The target is a putative lipoprotein from Magnetospirillum: MTRIASVVLFAILAACAPRPEAEPVVVELVFGLSTGRGGDVAAGNWESFLNDVLVRKSPGFTVMDCQGGWMSDGAVVRERCKYVIVMTDRAGLPALAEAVNAYRRRFDQDSVLWMERPCPPDQCRFETGPVLP

The starting design is an antibody Fv: VH: DVQLQESGPSLVKPSQTLSLTCSVTGDSVTSNGWSWIRKFPGNRLEYMGYVSQDGFTFYNPSLKSRISITRDTSKNQYYLDLNSVTTEDTATYYCANGKLVYWGQGTLVTVSA VL: DIVLTQSPATLSVTPGNSVSLSCRASQSVDKRLHWYQQKSHESPRLLIKFASTRLSGIPSRFSGSGSGTDFTLSINSVETEDFGMYFCQQTGGSLVTFGGGTKLEIK

Computed backbone of the complex, before any changes:
Amino acid sequence: MTRIASVVLFAILAACAPRPEAEPVVVELVFGLSTGRGGDVAAGNWESFLNDVLVRKSPGFTVMDCQGGWMSDGAVVRERCKYVIVMTDRAGLPALAEAVNAYRRRFDQDSVLWMERPCPPDQCRFETGPVLP
Amino acid sequence: DVQLQESGPSLVKPSQTLSLTCSVTGDSVTSNGWSWIRKFPGNRLEYMGYVSQDGFTFYNPSLKSRISITRDTSKNQYYLDLNSVTTEDTATYYCANGKLVYWGQGTLVTVSA
Amino acid sequence: DIVLTQSPATLSVTPGNSVSLSCRASQSVDKRLHWYQQKSHESPRLLIKFASTRLSGIPSRFSGSGSGTDFTLSINSVETEDFGMYFCQQTGGSLVTFGGGTKLEIK
């Protein structure tokens, strides 16, 4: 059974003027795929979230499959997840937060892991030519 | 505390639509996800579907062409419509919250000619 | 669909004795297996979530164990109020399913 052929297309439209408000911010998100109702988030429902919500609320993203674990009353509970990386800026964070909140409401999630890292433009960028040291 | 109460007809004729109401108290119908489950004669339970906080629906694939779950926020109610019923749809119908912790008392619906 | 097979179908017991109820899943559900009690003319009551976590207000004589495909609900020193139906339920697949139930009755 062939498992994964993922093609990620980044469509980035950027003005090339570095400013404090335009400083890159990398956001890493972990979306759990388990619910306490209806079962796991099915692949079709994840795809609908991507196409209806995340594509429209971010400048682009990378999605990877993951597995997480947490403690519940002294036992480890495992959960399949989606790990998502978004490079954006401070102005883009509210839209991304709206996408995360929509996911939580749609799939009855208590939380989504949100990690953000401000990143200087010389350390976080899309390279369109040879990478230079 | 959250309380749920099913209401609707106890007898429905074959080929008609079974329509049930769940009245919710102690929580807003928009603050949670809500489910319908049924129990057939012989004690077999079947998950029918749910509606999420933002109105997204999930239906059991075996019912997908016949089932609709909707909400009315002004009445704090949510609904089950099951089209084209047969005698095989005779069951006790329960509403419940999304995590299946709070359940209604159940209502028996008989489908009979 | 994940099929949950409960055994035995009926379990007759004298109050004070201990019993174990089995639930087997057709494929792994990890720890995403939950136990309900349903007494006559009542709605289902969630007892145990995630295989082993007892809900608040559930007596300590109820306990759950297992992971993957094999799960057990144990009732230590059965009381007369414990008689009724017991169902397992899984959330490890894309569709919630329930087991066929075990009837716990007085011997």

The site spans a target loop carrying R37 and D40, strands from W70 to R80, and a helical patch including N45 and R105 to F107. Numbering is sequential along each chain. Antibody residues are marked heavy or light, and unmarked residues belong to the target. Every structure here is computed, so each effect on binding is a prediction rather than a measurement.

Is heavy F56→M bad news for binding?

Prediction: Yes, it is bad news. In the parent, the best design so far, heavy F56 rests against N45 and R106. With methionine, the antibody cannot be placed reliably, suggesting that a flexible chain substitutes poorly for the flat ring.

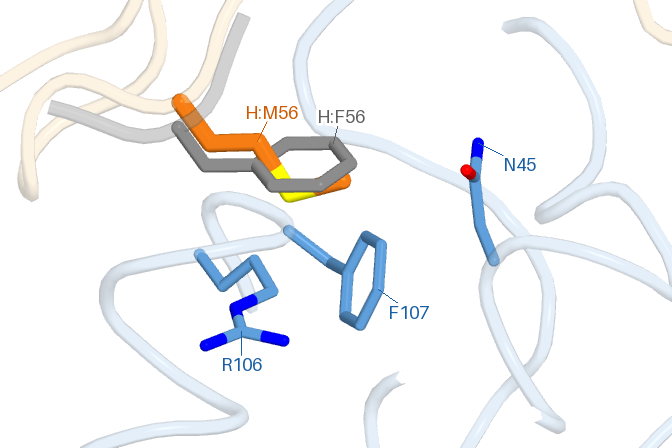
Heavy F56→M near N45, R106 and F107, with the old side chain gray, the new one orange and target residues blue. Here and below, any dashes link polar atoms that lie close in one sampled model; the text follows the consensus of the predictions, so the two can differ.

Quick check on heavy F56→Y: gain, loss, or wash?

Prediction: A wash. Tyrosine preserves the packing against N45 and R106 and adds a hydrogen bond to N45, while light T53 gains one to the S72 backbone. The ring seems to matter more than the added bonds. The parent stays.

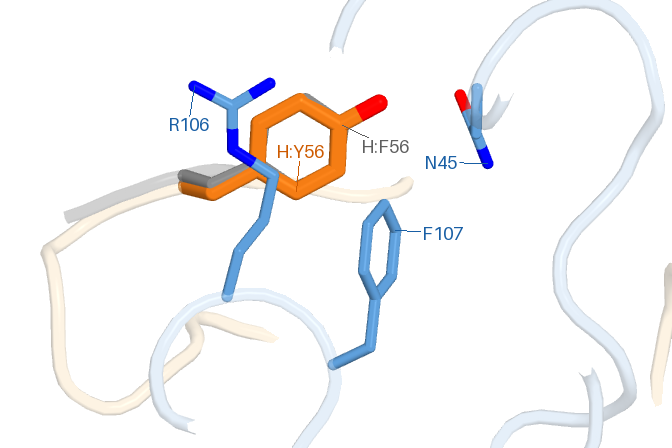
Heavy F56→Y beside N45, R106 and F107.

Judge heavy Y50→S + heavy S52→T + heavy F56→E: does binding drop?

Prediction: Yes, it drops. In the parent, heavy Y50 packs against and hydrogen-bonds to R37, while heavy S52 and heavy F56 touch R106. The candidate has no dependable bound arrangement. Removing two rings may cost too much packing, though no single mutation can be blamed.

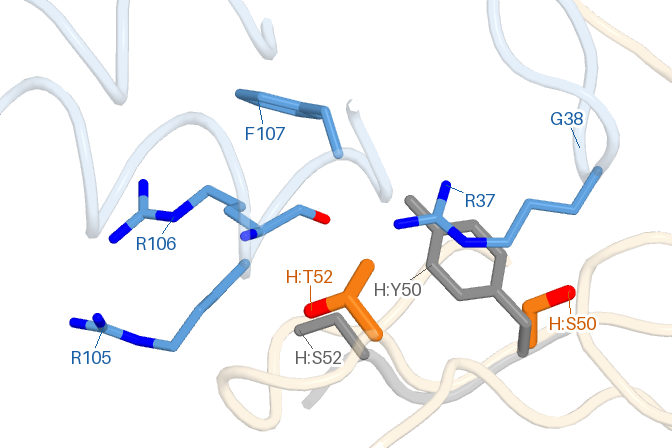
Heavy Y50→S + heavy S52→T overlaid on the parent's pose, near R37, R106 and F107.

Does light G92→W + light S94→E spell trouble for binding?

Prediction: No, it is very good news. Both original CDR-L3 residues only graze the loop around D40. Light W92 now lies against R80 and hydrogen-bonds to it through its own backbone. Light E94 touches A42, bonds to the A43 backbone and uses its own backbone to bond to R37.

Elsewhere, light R32 gains a salt bridge to D40, and light K31 meets A75. The larger side chains plausibly fill unused space and steady the loop, with credit going to the pair. This candidate becomes the parent.

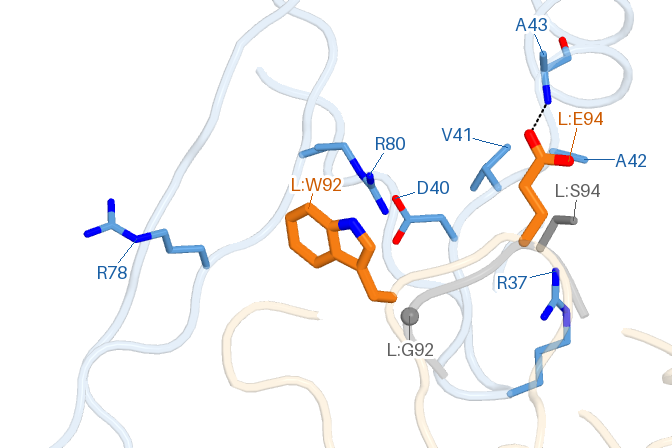
Light G92→W + light S94→E among R37, D40, A42, A43 and R80.

Gain, loss, or wash for heavy Y50→W + heavy F56→Y + heavy G98→Q?

Prediction: A gain. The broader ring of heavy W50 packs against F107, whereas tyrosine lay against R37. Heavy Y56 keeps the packing with R106 and adds a hydrogen bond to it. Heavy Q98 loses glycine's backbone bond to R37 and only brushes the target.

Salt bridges form from heavy D54 to R106 and heavy K99 to D108, and the heavy T57 backbone bonds to N45, while heavy S52 and heavy Q53 lose hydrogen bonds. Aromatic packing and charge pairing may outweigh those losses. All three mutations pass into the new parent.

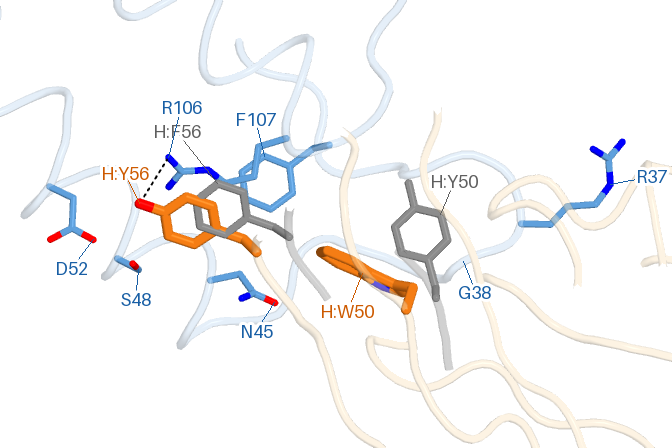
Heavy Y50→W + heavy F56→Y near R37, N45, R106 and F107.

Consider heavy L100→W + light R32→G + light T53→D: does binding fall?

Prediction: Yes, sharply. In the parent, heavy L100 touches R37, light R32 bonds to S34, D40 and the R78 backbone, and light T53 bonds to S72 and D73. No trustworthy complex emerges for the candidate. Crowding by tryptophan, loss of the arginine and repulsion from D73 are all possible causes.

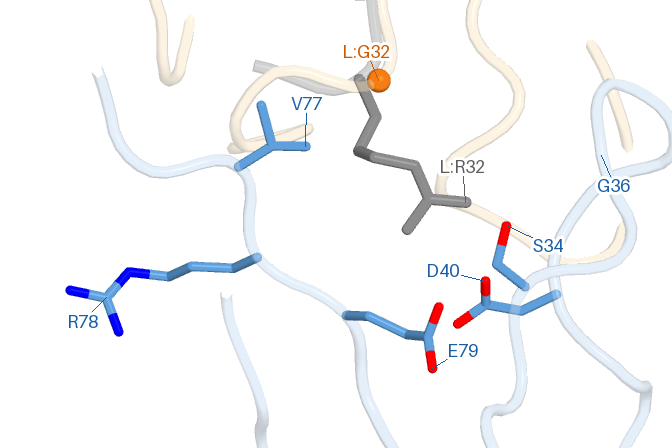
Light R32→G overlaid on the parent's pose, near S34, D40 and R78.

Would light K31→W + light K49→E be bad news for binding?

Prediction: No, neither good nor bad. Light W31 touches V76, whereas lysine touched A75. In the framework, light E49 turns a like-charge encounter with R37 into a salt bridge. Losses may offset this, since heavy L100 leaves R37, light F50 leaves W70 and heavy Y56 loses its bond to R106. Neither mutation is kept.

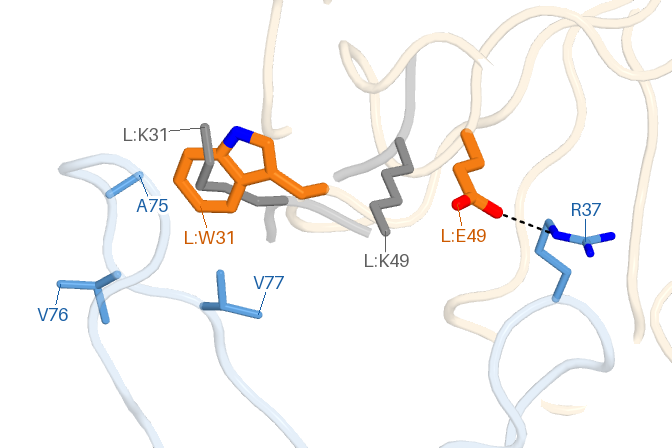
Light K31→W + light K49→E with R37, A75 and V76.

Quick check on heavy Y56→H + light K31→D + light F50→I: gain, loss, or wash?

Prediction: A large loss. The parent sets heavy Y56 against R106, light K31 against A75 and light F50 against W70 and V77. The candidate's placement is uncertain. Shrinking one ring and removing another may weaken both sides of the site, but the three effects cannot be separated.

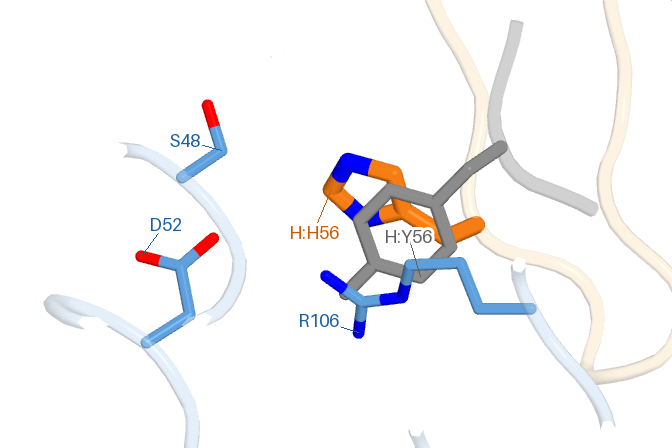
Heavy Y56→H near S48, D52 and R106.

Judge heavy D54→N + heavy T57→K: does binding drop?

Prediction: Yes, steeply. Neutral heavy N54 touches R105 and R106 but cannot make aspartate's salt bridge to R106. Heavy K57 loses the backbone bond to N45 and finds no lasting partner, and the bridge from heavy K99 to D108 also goes. Making CDR-H2 more positive probably suits this arginine-rich patch poorly.

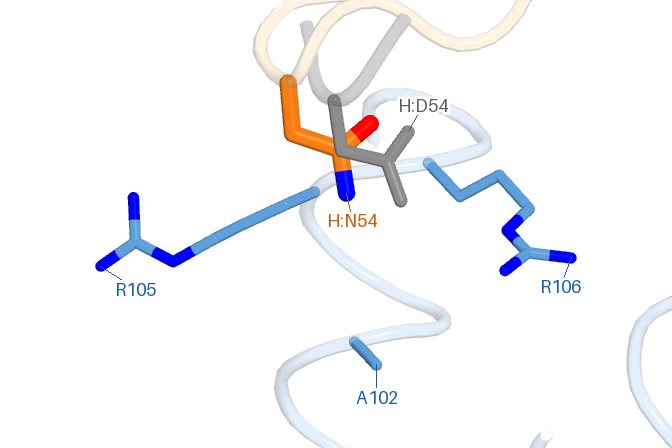
Heavy D54→N beside A102, R105 and R106.

May I ask whether light K31→M harms binding?

Prediction: No, it makes little difference. Methionine touches V77 in place of lysine's contact with A75, apparently an even trade that does not depend on the positive charge. The parent keeps lysine.

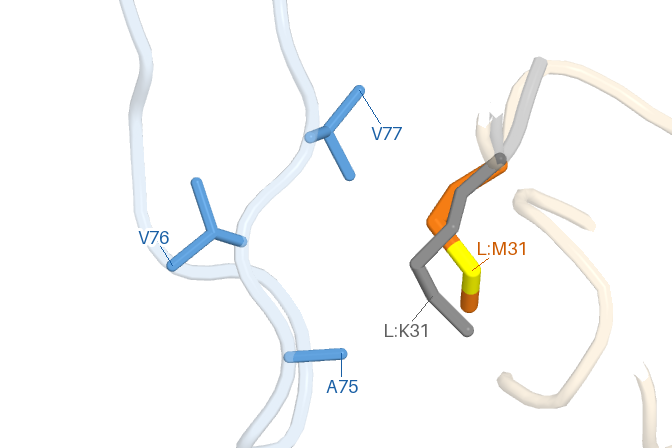
Light K31→M alongside A75, V76 and V77.

Is heavy S52→R + heavy F58→W + light D30→P a gain, a loss, or a wash?

Prediction: A large loss. In the parent, heavy S52 sits against R106, heavy F58 meets A42, and light D30 forms a salt bridge and a hydrogen bond with R78. The candidate settles into no convincing position. Arginine may repel R106, tryptophan may crowd A42, and proline lacks the charge to pair with R78.

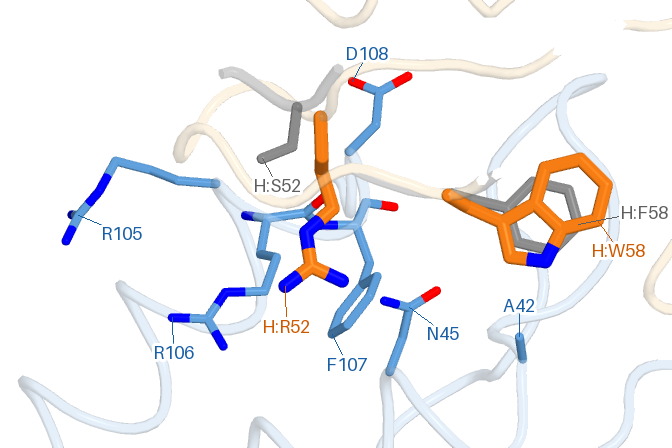
Heavy S52→R + heavy F58→W overlaid on the parent's pose, near A42, N45 and R106.

Take heavy S52→R + light R32→K + light S52→A: does binding weaken?

Prediction: Yes, greatly. Light S52 only skims D73 in the parent, so suspicion falls on the other mutations, although no reliable complex is available to inspect. Heavy R52 again puts positive charge near R106, and light K32 may lack arginine's reach across S34, D40 and R78.

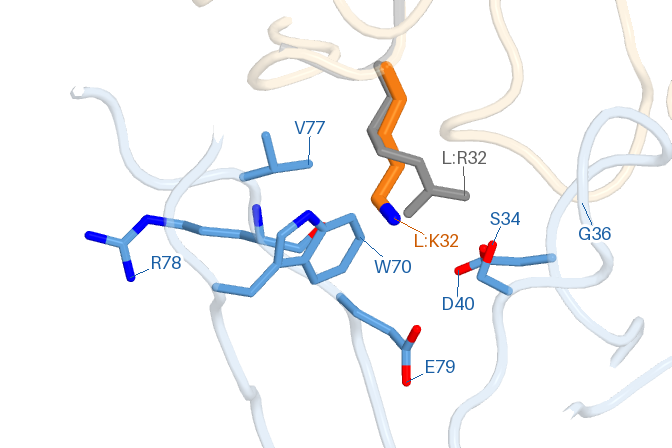
Light R32→K overlaid on the parent's pose, near S34, D40 and R78.

Is light V96→T bad news for binding?

Prediction: No, it is good news. Threonine, similar to valine in shape but polar, keeps the contact with G38, so that contact alone does not explain the gain. Heavy Y47 now meets G38, heavy Q98 bonds backbone to backbone with R37, and light H34 touches R37. Light K49 no longer sits close to that arginine, though heavy Y56 loses its bond to R106. The target loop may simply seat better. This candidate becomes the parent.

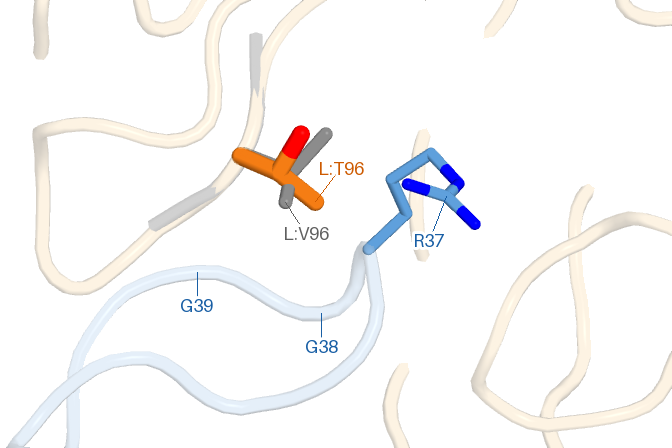
Light V96→T beside R37, G38 and G39.

Gain, loss, or wash for heavy D54→G + light R32→A + light T91→L?

Prediction: A large loss. The salt bridges from heavy D54 to R106 and light R32 to D40 vanish, and the antibody sits differently on the target. Heavy G54 has no stable contact, light A32 grazes R106, and light L91 meets R105, whereas threonine met R37. The charge pairs probably help orient the antibody, and leucine may also crowd R37.

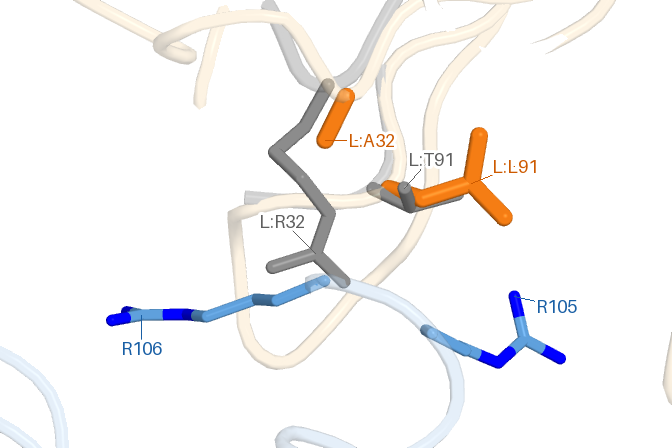
Light R32→A + light T91→L near R105 and R106, with the parent overlaid on the candidate's pose.

Judge heavy W50→Q + heavy Y56→Q + heavy V101→A: does binding drop?

Prediction: Yes, it drops. Heavy Q50 gives up the packing against F107, heavy Q56 still touches R106 but without a ring, and heavy A101 loses a faint contact with R37. Lost aromatic surface is a likely cause, and the parent stays.

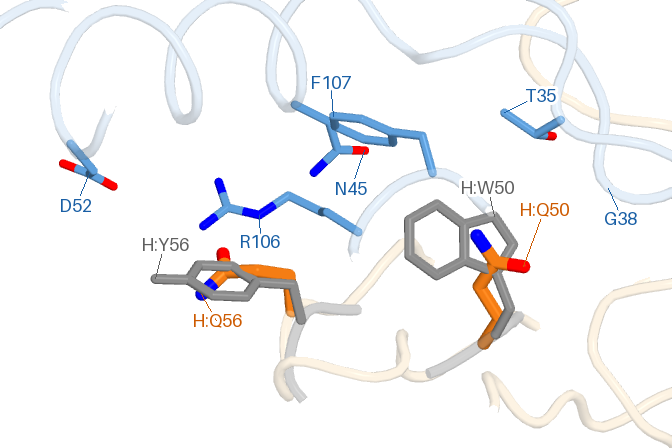
Heavy W50→Q + heavy Y56→Q near N45, R106 and F107.

The best design overall, predicted to bind far better than the start, carries heavy Y50→W + heavy F56→Y + heavy G98→Q + light G92→W + light S94→E + light V96→T: VH: DVQLQESGPSLVKPSQTLSLTCSVTGDSVTSNGWSWIRKFPGNRLEYMGWVSQDGYTFYNPSLKSRISITRDTSKNQYYLDLNSVTTEDTATYYCANQKLVYWGQGTLVTVSA VL: DIVLTQSPATLSVTPGNSVSLSCRASQSVDKRLHWYQQKSHESPRLLIKFASTRLSGIPSRFSGSGSGTDFTLSINSVETEDFGMYFCQQTWGELTTFGGGTKLEIK

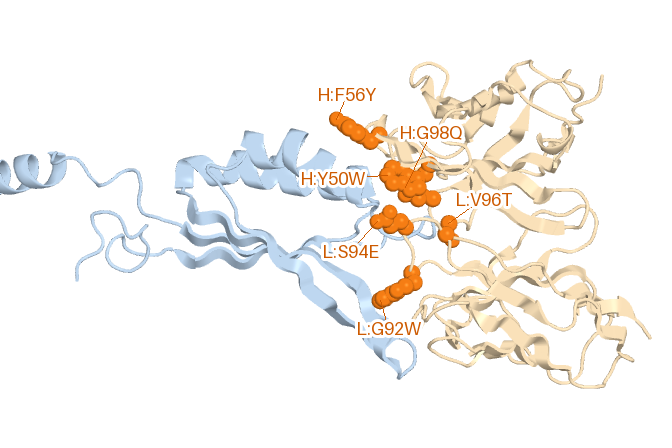
The final complex, with the target pale blue, the antibody pale orange and the mutated side chains as orange spheres.

The predictions favor a binder that surrounds R37 and holds both flanks. At the center, they favor small, polar light T96 against G38, with heavy L100 and light T91 against R37 and light R32 paired with D40. Bulky light W92 at R80 and light E94 at A42 and A43 are favored as a pair. On the helical flank, they favor large rings at heavy 50 and 56 against F107 and R106, a small residue at heavy 52, an acid at heavy 54 for R106, and heavy K99 opposite D108. Along the strands, the best design retains aromatic light F50 against W70 and V77, light D30 at R78 and light T53 at S72 and D73, while light 31 tolerates some variety.

The predictions disfavor stripping those rings, replacing light R32 and adding positive charge near R106, though most of that evidence comes from combined mutations. An extra hydrogen bond or salt bridge does not by itself ensure better predicted binding.